The target is a cyclase from Actinomycetes.

Target sequence: MATFTLDRVIPAAPAAVFAASLDPALHVETMARYGETMVQGPADGVFTEGSTVTWRARHFGIPFRLTTVVFDINPPHRFCDRQIKGPFGAFHHEHVFIEHPEGTLMRDIITFRSPFGPLGALVDRLFMRAYMRRLIEERNDVLTVSVSARRA

Starting minibinder sequence: SVEEDVAELEAFIRRQIAKYGKPEDDPLFYRWLMKHHDKLKANPDDGELVDEALADLKKTFEIEDEAEAKRKLEIMKRLMAN

The predicted pose of the binder on its target:
């Protein structure tokens, strides 16, 4: 299992950052450079405990589908998602929102494993952890701008 | 052993990254695995599959020595069997 943590202070209240992080339209916006679309999910865009969502995106010239379940929803503090079907051997994302003098400390804890046995473990250590970290950083850049614009 | 094979590949890949200035967050090895892993695991001695994987491996890690590329591919094939 490979893991990393990203922290970022967002200039908005925890409830606003929490709601934005669960917004599927905003998620599509944050991953737009990868052509991401929601191909299955809640019709009204409202996630509850055990909700599933399927994303389609293109990485390395390859289309992927990733189905996750959202769980441990504790507004405005925390929620998690994990892969139930997709390109990983395992994937778990913990979202934490902590009140901060400048707004919210948003913490993303990513734990994952590529398939491919010992070669997968090697590629995770050498490349995929850095790639995944960059993806979440890019997601967080767009999320920050979007939340700030909505709250300005 | 699996541990020895992984260590040899890791040292090699780290040398190639350092030599050619490749970014550490470049998923080219993952892309190679996505394209070739399952096919080679299922048919490790198929000449066309081996040739395609070898050609892409040389490009992926900028391997100039054909014999070295073949040795690394054999290590990868052993790891695929595990």
């Amino acid at each position: 299992m490979a893991t990393f943590t990203l922290d970022r202070v967002i200039p908005a209240a925890p409830a606003a950052v929490f709601a934005a992080s669960l917004d599927p339209a905003l998620h599509v916006e944050t991953m737009a450079r990868y052509g991401e679309t929601m191909v299955q999910g809640p019709a009204d865009g409202v996630f509850t405990e055990g909700s599933t969502v399927t994303w389609r995106a293109r990485h390395f010239g390859i289309p992927f589908r990733l189905t996750t379940v959202v769980f441990d929803i504790n507004p405005p503090h925390r929620f998690c998602d994990r892969q139930i079907k997709g390109p990983f051997g395992a994937f778990h994302h913990e979202h934490v929102f902590i009140e901060h003098p400048e707004g919210t400390l948003m913490r993303d804890i990513i734990t994952f494993r590529s398939p491919f046995g010992p070669l997968g473990a090697l590629v995770d250590r050498l490349f995929m952890r850095a790639y995944m970290r960059r993806l979440i950083e890019e997601r967080n850049d767009v999320l920050t701008v979007s939340v700030s614009a909505r709250r300005a | 052993s699996v541990e020895e094979d992984v260590a040899e590949l890791e040292a090699f890949i780290r040398r190639q990254i350092a030599k050619y200035g490749k970014p550490e967050d470049d998923p080219l090895f993952y892309r190679w695995l996505m394209k070739h892993h399952d096919k080679l695991k299922a048919n490790p001695d198929d000449g066309e599959l081996v040739d395609e994987a070898l050609a892409d491996l040389k490009k992926t890690f900028e391997i100039e020595d054909e014999a070295e590329a073949k040795r690394k591919l054999e290590i990868m094939k052993r790891l695929m069997a595990n």

Every structure here, and every rise or fall in binding, comes from computation and has not been checked by experiment.

We begin by changing the binder's D to R at position 26, and predicted binding is essentially unchanged. D26, on helix 2, only grazes the target's F127, and arginine does the same. Reversing the charge probably matters little because neither side chain engages that aromatic ring. The starting design remains the current lead.

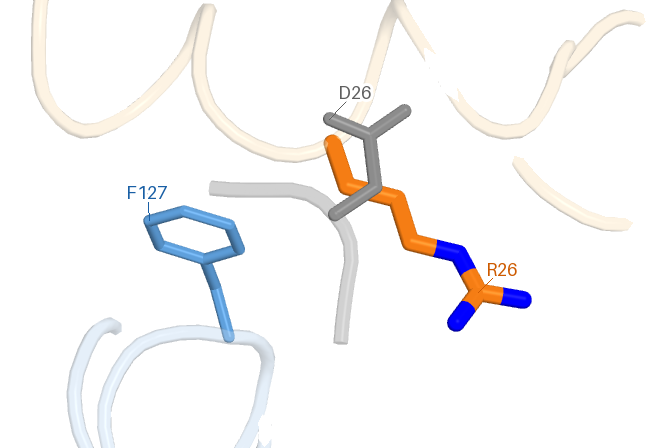
D to R at position 26 beside target F127, with the old side chain in gray, the new one in orange and target residues in blue. Throughout, dashed lines are the polar contacts of just the one model drawn; the text counts only contacts that most of the models share.

Round two pairs E to L at position 10 with L to Y at position 33. Predicted binding is sharply reduced. In the current lead, E10 on helix 1 lies against the target's L122 and L126 and forms a salt bridge with its R125, while L33 on helix 2 nestles against target F116, L119 and V123. The variant cannot be placed reliably on the target. Leucine cannot make the salt bridge, and tyrosine may be too bulky, but we cannot divide the blame.

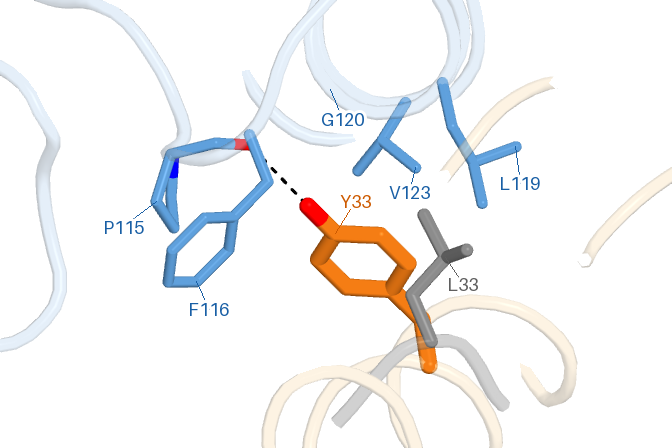
L to Y at position 33, with target F116, L119 and V123 among its neighbors.

Next comes L to W at position 79, and predicted binding is reduced. L79, on helix 4, rests on the target's P118 and L119. Tryptophan keeps both and also reaches L122, but other contacts shift. Binder V2, I13 and F29 lose target P118, F127 and L122 respectively, while I13 finds L122, P27 finds F127, and H37 gains a hydrogen bond to the F116 backbone. The large ring may be nudging the binder into a poorer overall fit.

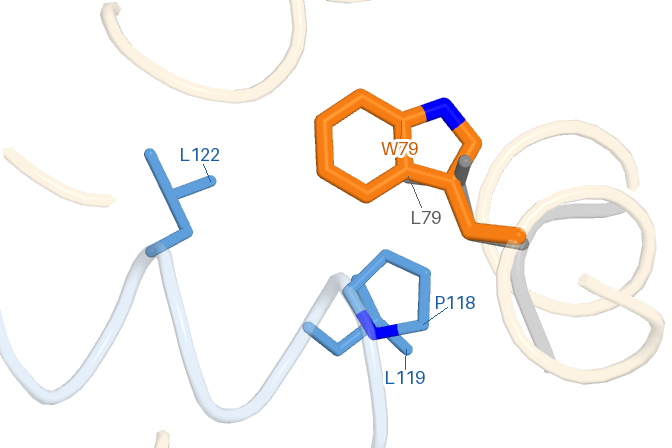
L to W at position 79, with target P118, L119 and L122.

With F to P at position 61, in round four, predicted binding is greatly reduced. Binder F61, in helix 3, has no consistent contact with the target, yet the proline variant has no dependable binding arrangement. The likely cause lies within the binder: proline disrupts helices, and the lost ring may have supported the fold.

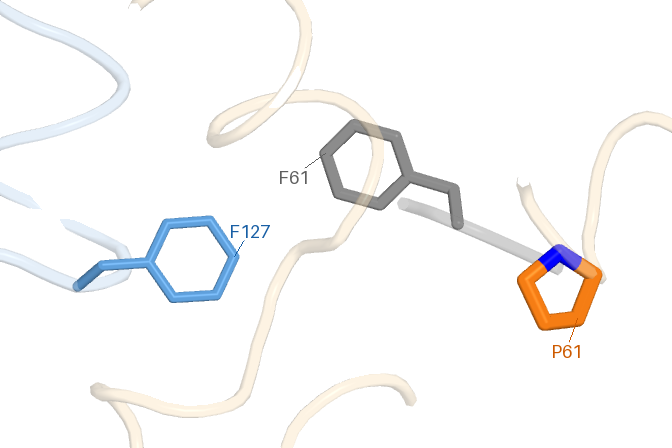
F to P at position 61, with the variant overlaid on the earlier design's pose and target F127 drawn.

Round five changes L to E at position 33, and predicted binding is heavily reduced. Glutamate still touches the target's F116 and L119 but loses V123, and nearby binder F29 lets go of target F127. Burying a charge among hydrophobic side chains is costly, which plausibly explains the drop.

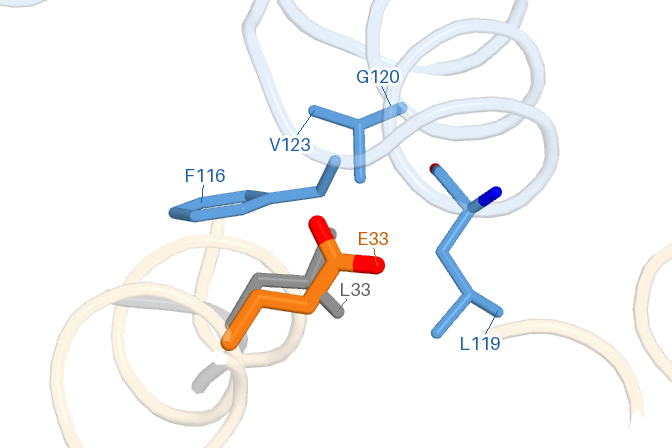
L to E at position 33, with target F116, L119, G120 and V123.

Now we combine D to M at position 25 with L to Q at position 33. Predicted binding is reduced by a wide margin. D25, on helix 2, normally touches the target's A130 and forms a salt bridge with its R134. Methionine cannot keep that bridge, and glutamine brings a polar group into the greasy patch around L33. The latter would echo the glutamate result, but the changes come together and the model offers no trustworthy complex to inspect.

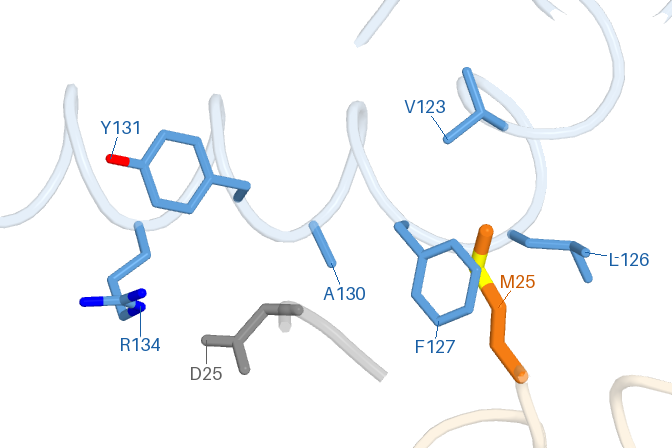
D to M at position 25, with the variant overlaid on the earlier design's pose near target F127, A130 and R134.

Round seven takes R to Q at position 14, leaving predicted binding about unchanged. On helix 1, both side chains lie against the target's L126. That contact probably uses the carbon stem they share, with little need for the positive charge. We keep the current lead.

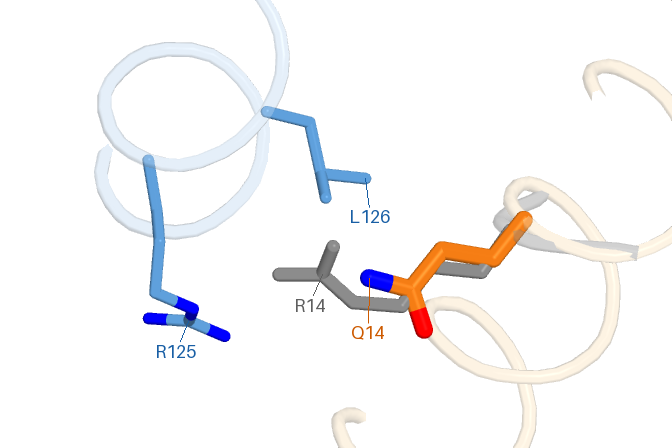
R to Q at position 14, with target R125 and L126.

In round eight, D to I at position 25 comes with M to L at position 76, and predicted binding is strongly reduced. In the current lead, D25 pairs with target R134, and M76 on helix 4 leans on target L119. The variant's placement is too uncertain to give new contacts. Isoleucine is less comfortable in a helix than leucine or methionine, and a branched side chain at 76 may fit poorly, but neither change is tested alone.

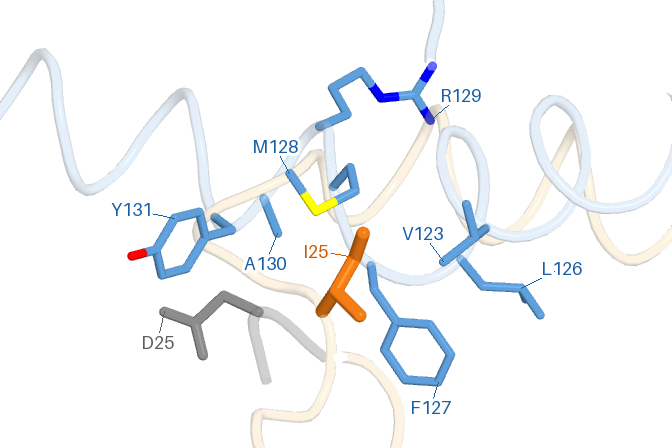
D to I at position 25, with the variant overlaid on the earlier design's pose near target F127, A130 and Y131.

Then we try F to R at position 29. Predicted binding is reduced. F29, on helix 2, spans the target's L122, V123 and F127, whereas arginine keeps only F127. Binder R14 also loses target L126, although M34 picks up target F60. A flexible, charged side chain seems a poor substitute for a broad ring on this nonpolar surface.

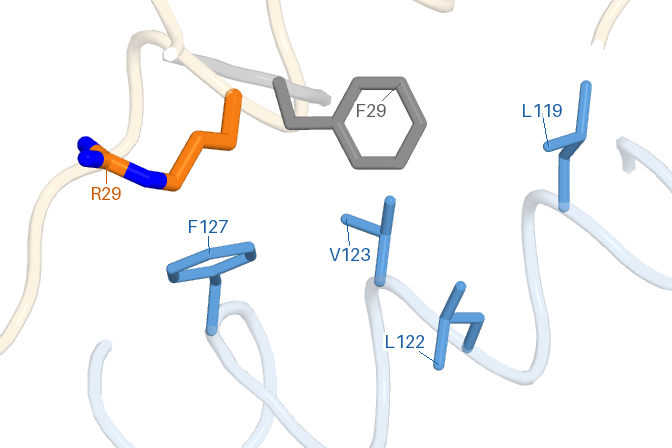
F to R at position 29, with target L119, L122, V123 and F127.

Round ten joins D to M at position 25 with L to M at position 33, and predicted binding is severely reduced. No convincing complex emerges, so we cannot see what becomes of the contacts of D25 with target R134 or of L33 with target F116, L119 and V123. Methionine keeps position 33 hydrophobic, so leucine's shape may matter too. However, M25 is present both here and in round six, and could contribute to both drops.

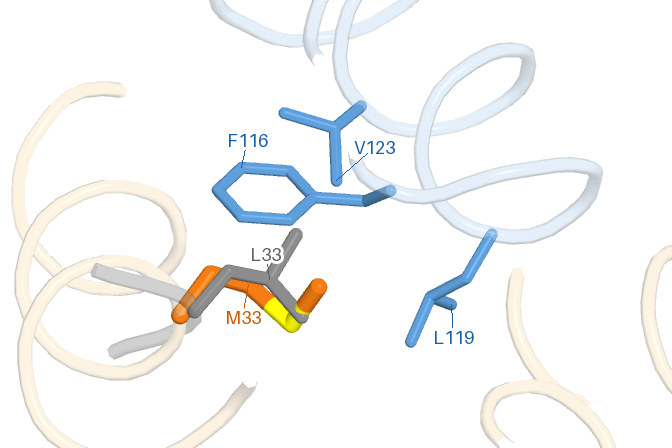
L to M at position 33, with target F116, L119 and V123.

For D to V at position 26 together with L to W at position 79, predicted binding is greatly reduced. V26 sits against target F127 more fully than aspartate does, and W79 holds target P118 and L119. Much of the rearrangement from round three returns, and binder I17 now loses F127 as well. The drop is larger than with tryptophan alone, which suggests that valine adds a cost in this setting despite its new contact.

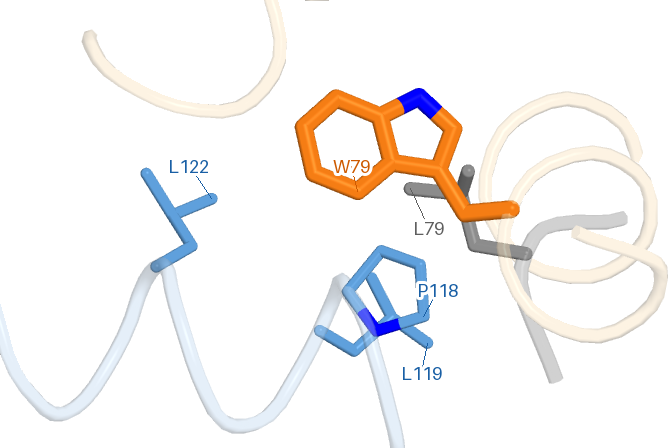
L to W at position 79, with target P118, L119 and L122.

Round twelve brings E to D at position 10 and Y to K at position 30. Predicted binding is drastically reduced. In the current lead, Y30 on helix 2 fits among the target's F60, F116, V123 and M128. Lysine replaces that ring with a charged chain, while the shorter aspartate at 10 may struggle to reach target R125. Either could hurt, and the variant has no reliable placement to help us decide.

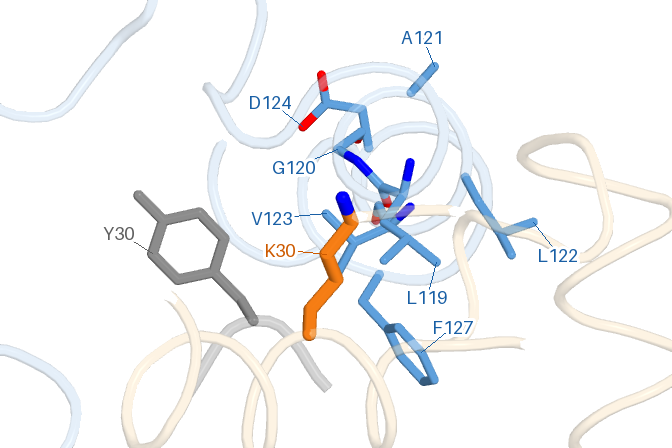
Y to K at position 30, with the variant overlaid on the earlier design's pose near target L119, V123 and F127.

Next, D to E at position 25 accompanies L to F at position 79, and predicted binding is roughly unchanged. E25 gives up target A130 and R134 and only brushes target F60, but binder E24 takes over the salt bridge. F79 keeps leucine's partners, P118 and L119. Binder P23 and P27 gain target F127, while V2, E10 and I13 lose P118, L122 and F127 respectively. The gains and losses appear to cancel, and the current lead stays.

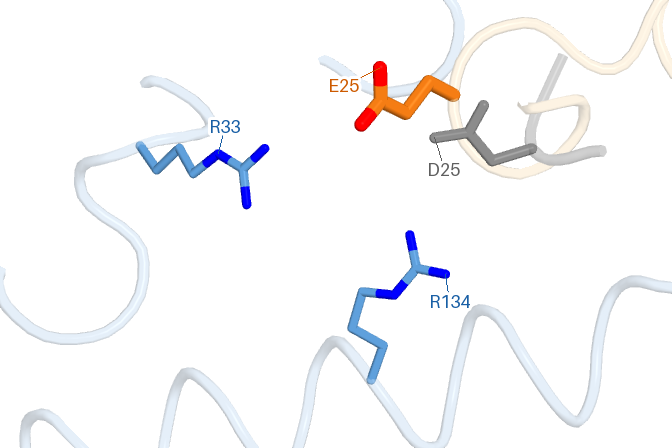
D to E at position 25, with the old binder overlaid on the new pose and target R33 and R134 drawn.

Round fourteen makes V to I at position 6 and D to Q at position 25. Predicted binding is effectively unchanged. On helix 1, V6 only skims the target's P118, L122 and R125; isoleucine settles onto P118 as binder V2 leaves it. Q25 touches target R134 without a salt bridge, so that charge pair appears dispensable, at least in this combination. Neither change is kept.

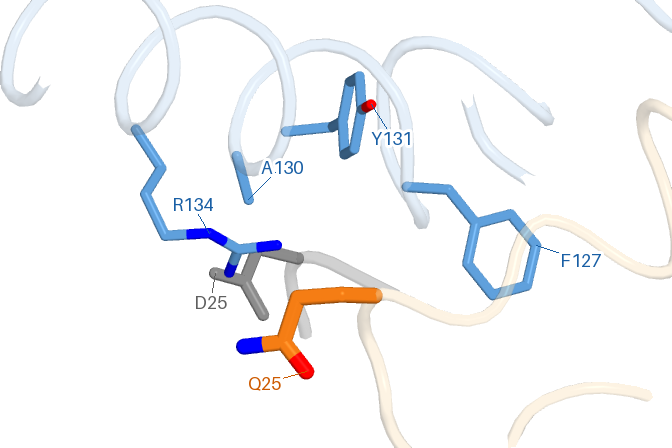
D to Q at position 25, with target F127, A130, Y131 and R134.

Round fifteen changes D to F at position 26, and predicted binding is improved. Like aspartate, phenylalanine makes only glancing contact with target F127 in this model. Binder P27 gains F127, I13 and I17 lose it, and V2 loses target P118. These contacts do not explain the gain. An aromatic ring may suit the surroundings in a way that arginine and valine do not. The F26 design becomes the current lead.

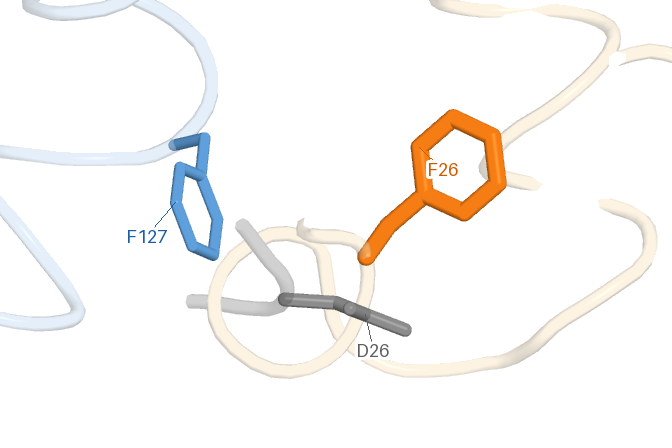
D to F at position 26, beside target F127.

On that background we make D to L at position 25 and L to K at position 28. Predicted binding is improved. L25 trades the salt bridge with target R134 for hydrophobic contact with target F127, while position 28, also on helix 2, stays clear of the target before and after. Binder I13 and I17 regain F127 as P27 loses it, and K22 forms a hydrogen bond to the backbone of target L126. Closer packing around F127 is a plausible reason, but methionine and isoleucine at 25 appeared in much poorer variants, so being hydrophobic is no guarantee, and K28 may share the credit. Both changes enter the current lead.

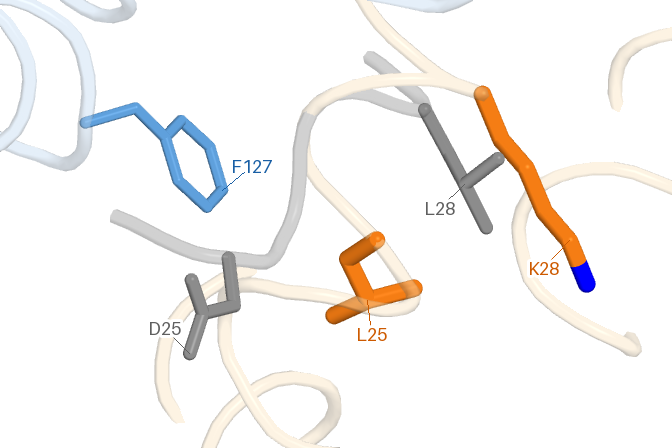
D to L at position 25 and L to K at position 28, with the old binder overlaid on the new pose and target F127 drawn.

Round seventeen combines L to D at position 9 with L to D at position 25, and predicted binding is sharply reduced. L9, on helix 1, rests on target L122, and L25 on target F127; neither aspartate keeps a consistent contact. Binder I13 loses target L126 and F127, and I17 loses F127. Since earlier designs accommodate D25, the charge at position 9 is a natural suspect, though it is not isolated.

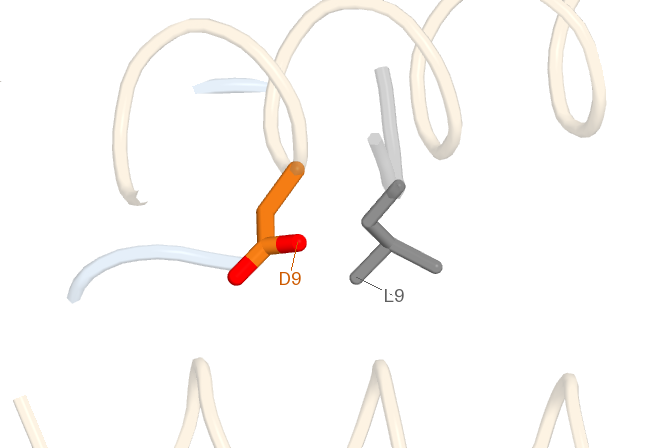
L to D at position 9, with the old binder overlaid on the new pose and no target residue near enough to draw.

The best design overall is the one from round sixteen, carrying L25, F26 and K28, and its predicted binding is greatly improved over the start.

Final sequence: SVEEDVAELEAFIRRQIAKYGKPELFPKFYRWLMKHHDKLKANPDDGELVDEALADLKKTFEIEDEAEAKRKLEIMKRLMAN

In the final model, whose interface is predicted with confidence, binder F26 is well engaged, lying against target F60, F127, M128 and Y131. Binder R31 and H37 form hydrogen bonds to the backbones of target F60 and F116 respectively.

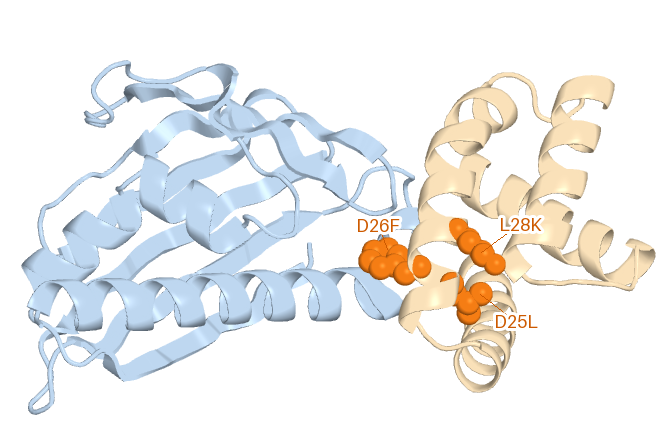
The whole final complex, with the target in pale blue, the binder in pale orange and side chains that differ from the start as orange spheres.

So what does this target want? The predictions favor a binder that covers its hydrophobic stretch from F116 to Y131, together with nearby F60. Helix 2 supplies the center, with aromatic rings at binder positions 26, 29 and 30 and leucine at 33, plus leucine at 25 when paired with lysine at 28. On helix 1, the favored design keeps L9, I13 and I17 along target L122, L126 and F127, with E10 reaching target R125. On helix 4, M76, L79 and M80 cover target L119. The evidence for positions 9, 10, 25, 30 and 76 comes only from paired changes.

Position 14 accepts glutamine, and the salt bridge to target R134 appears optional. The predictions argue against arginine at 29, glutamate at 33, tryptophan at 79 and proline at 61 in the binder's helix 3. They favor nonpolar side chains that fit their places, on helices that stay intact.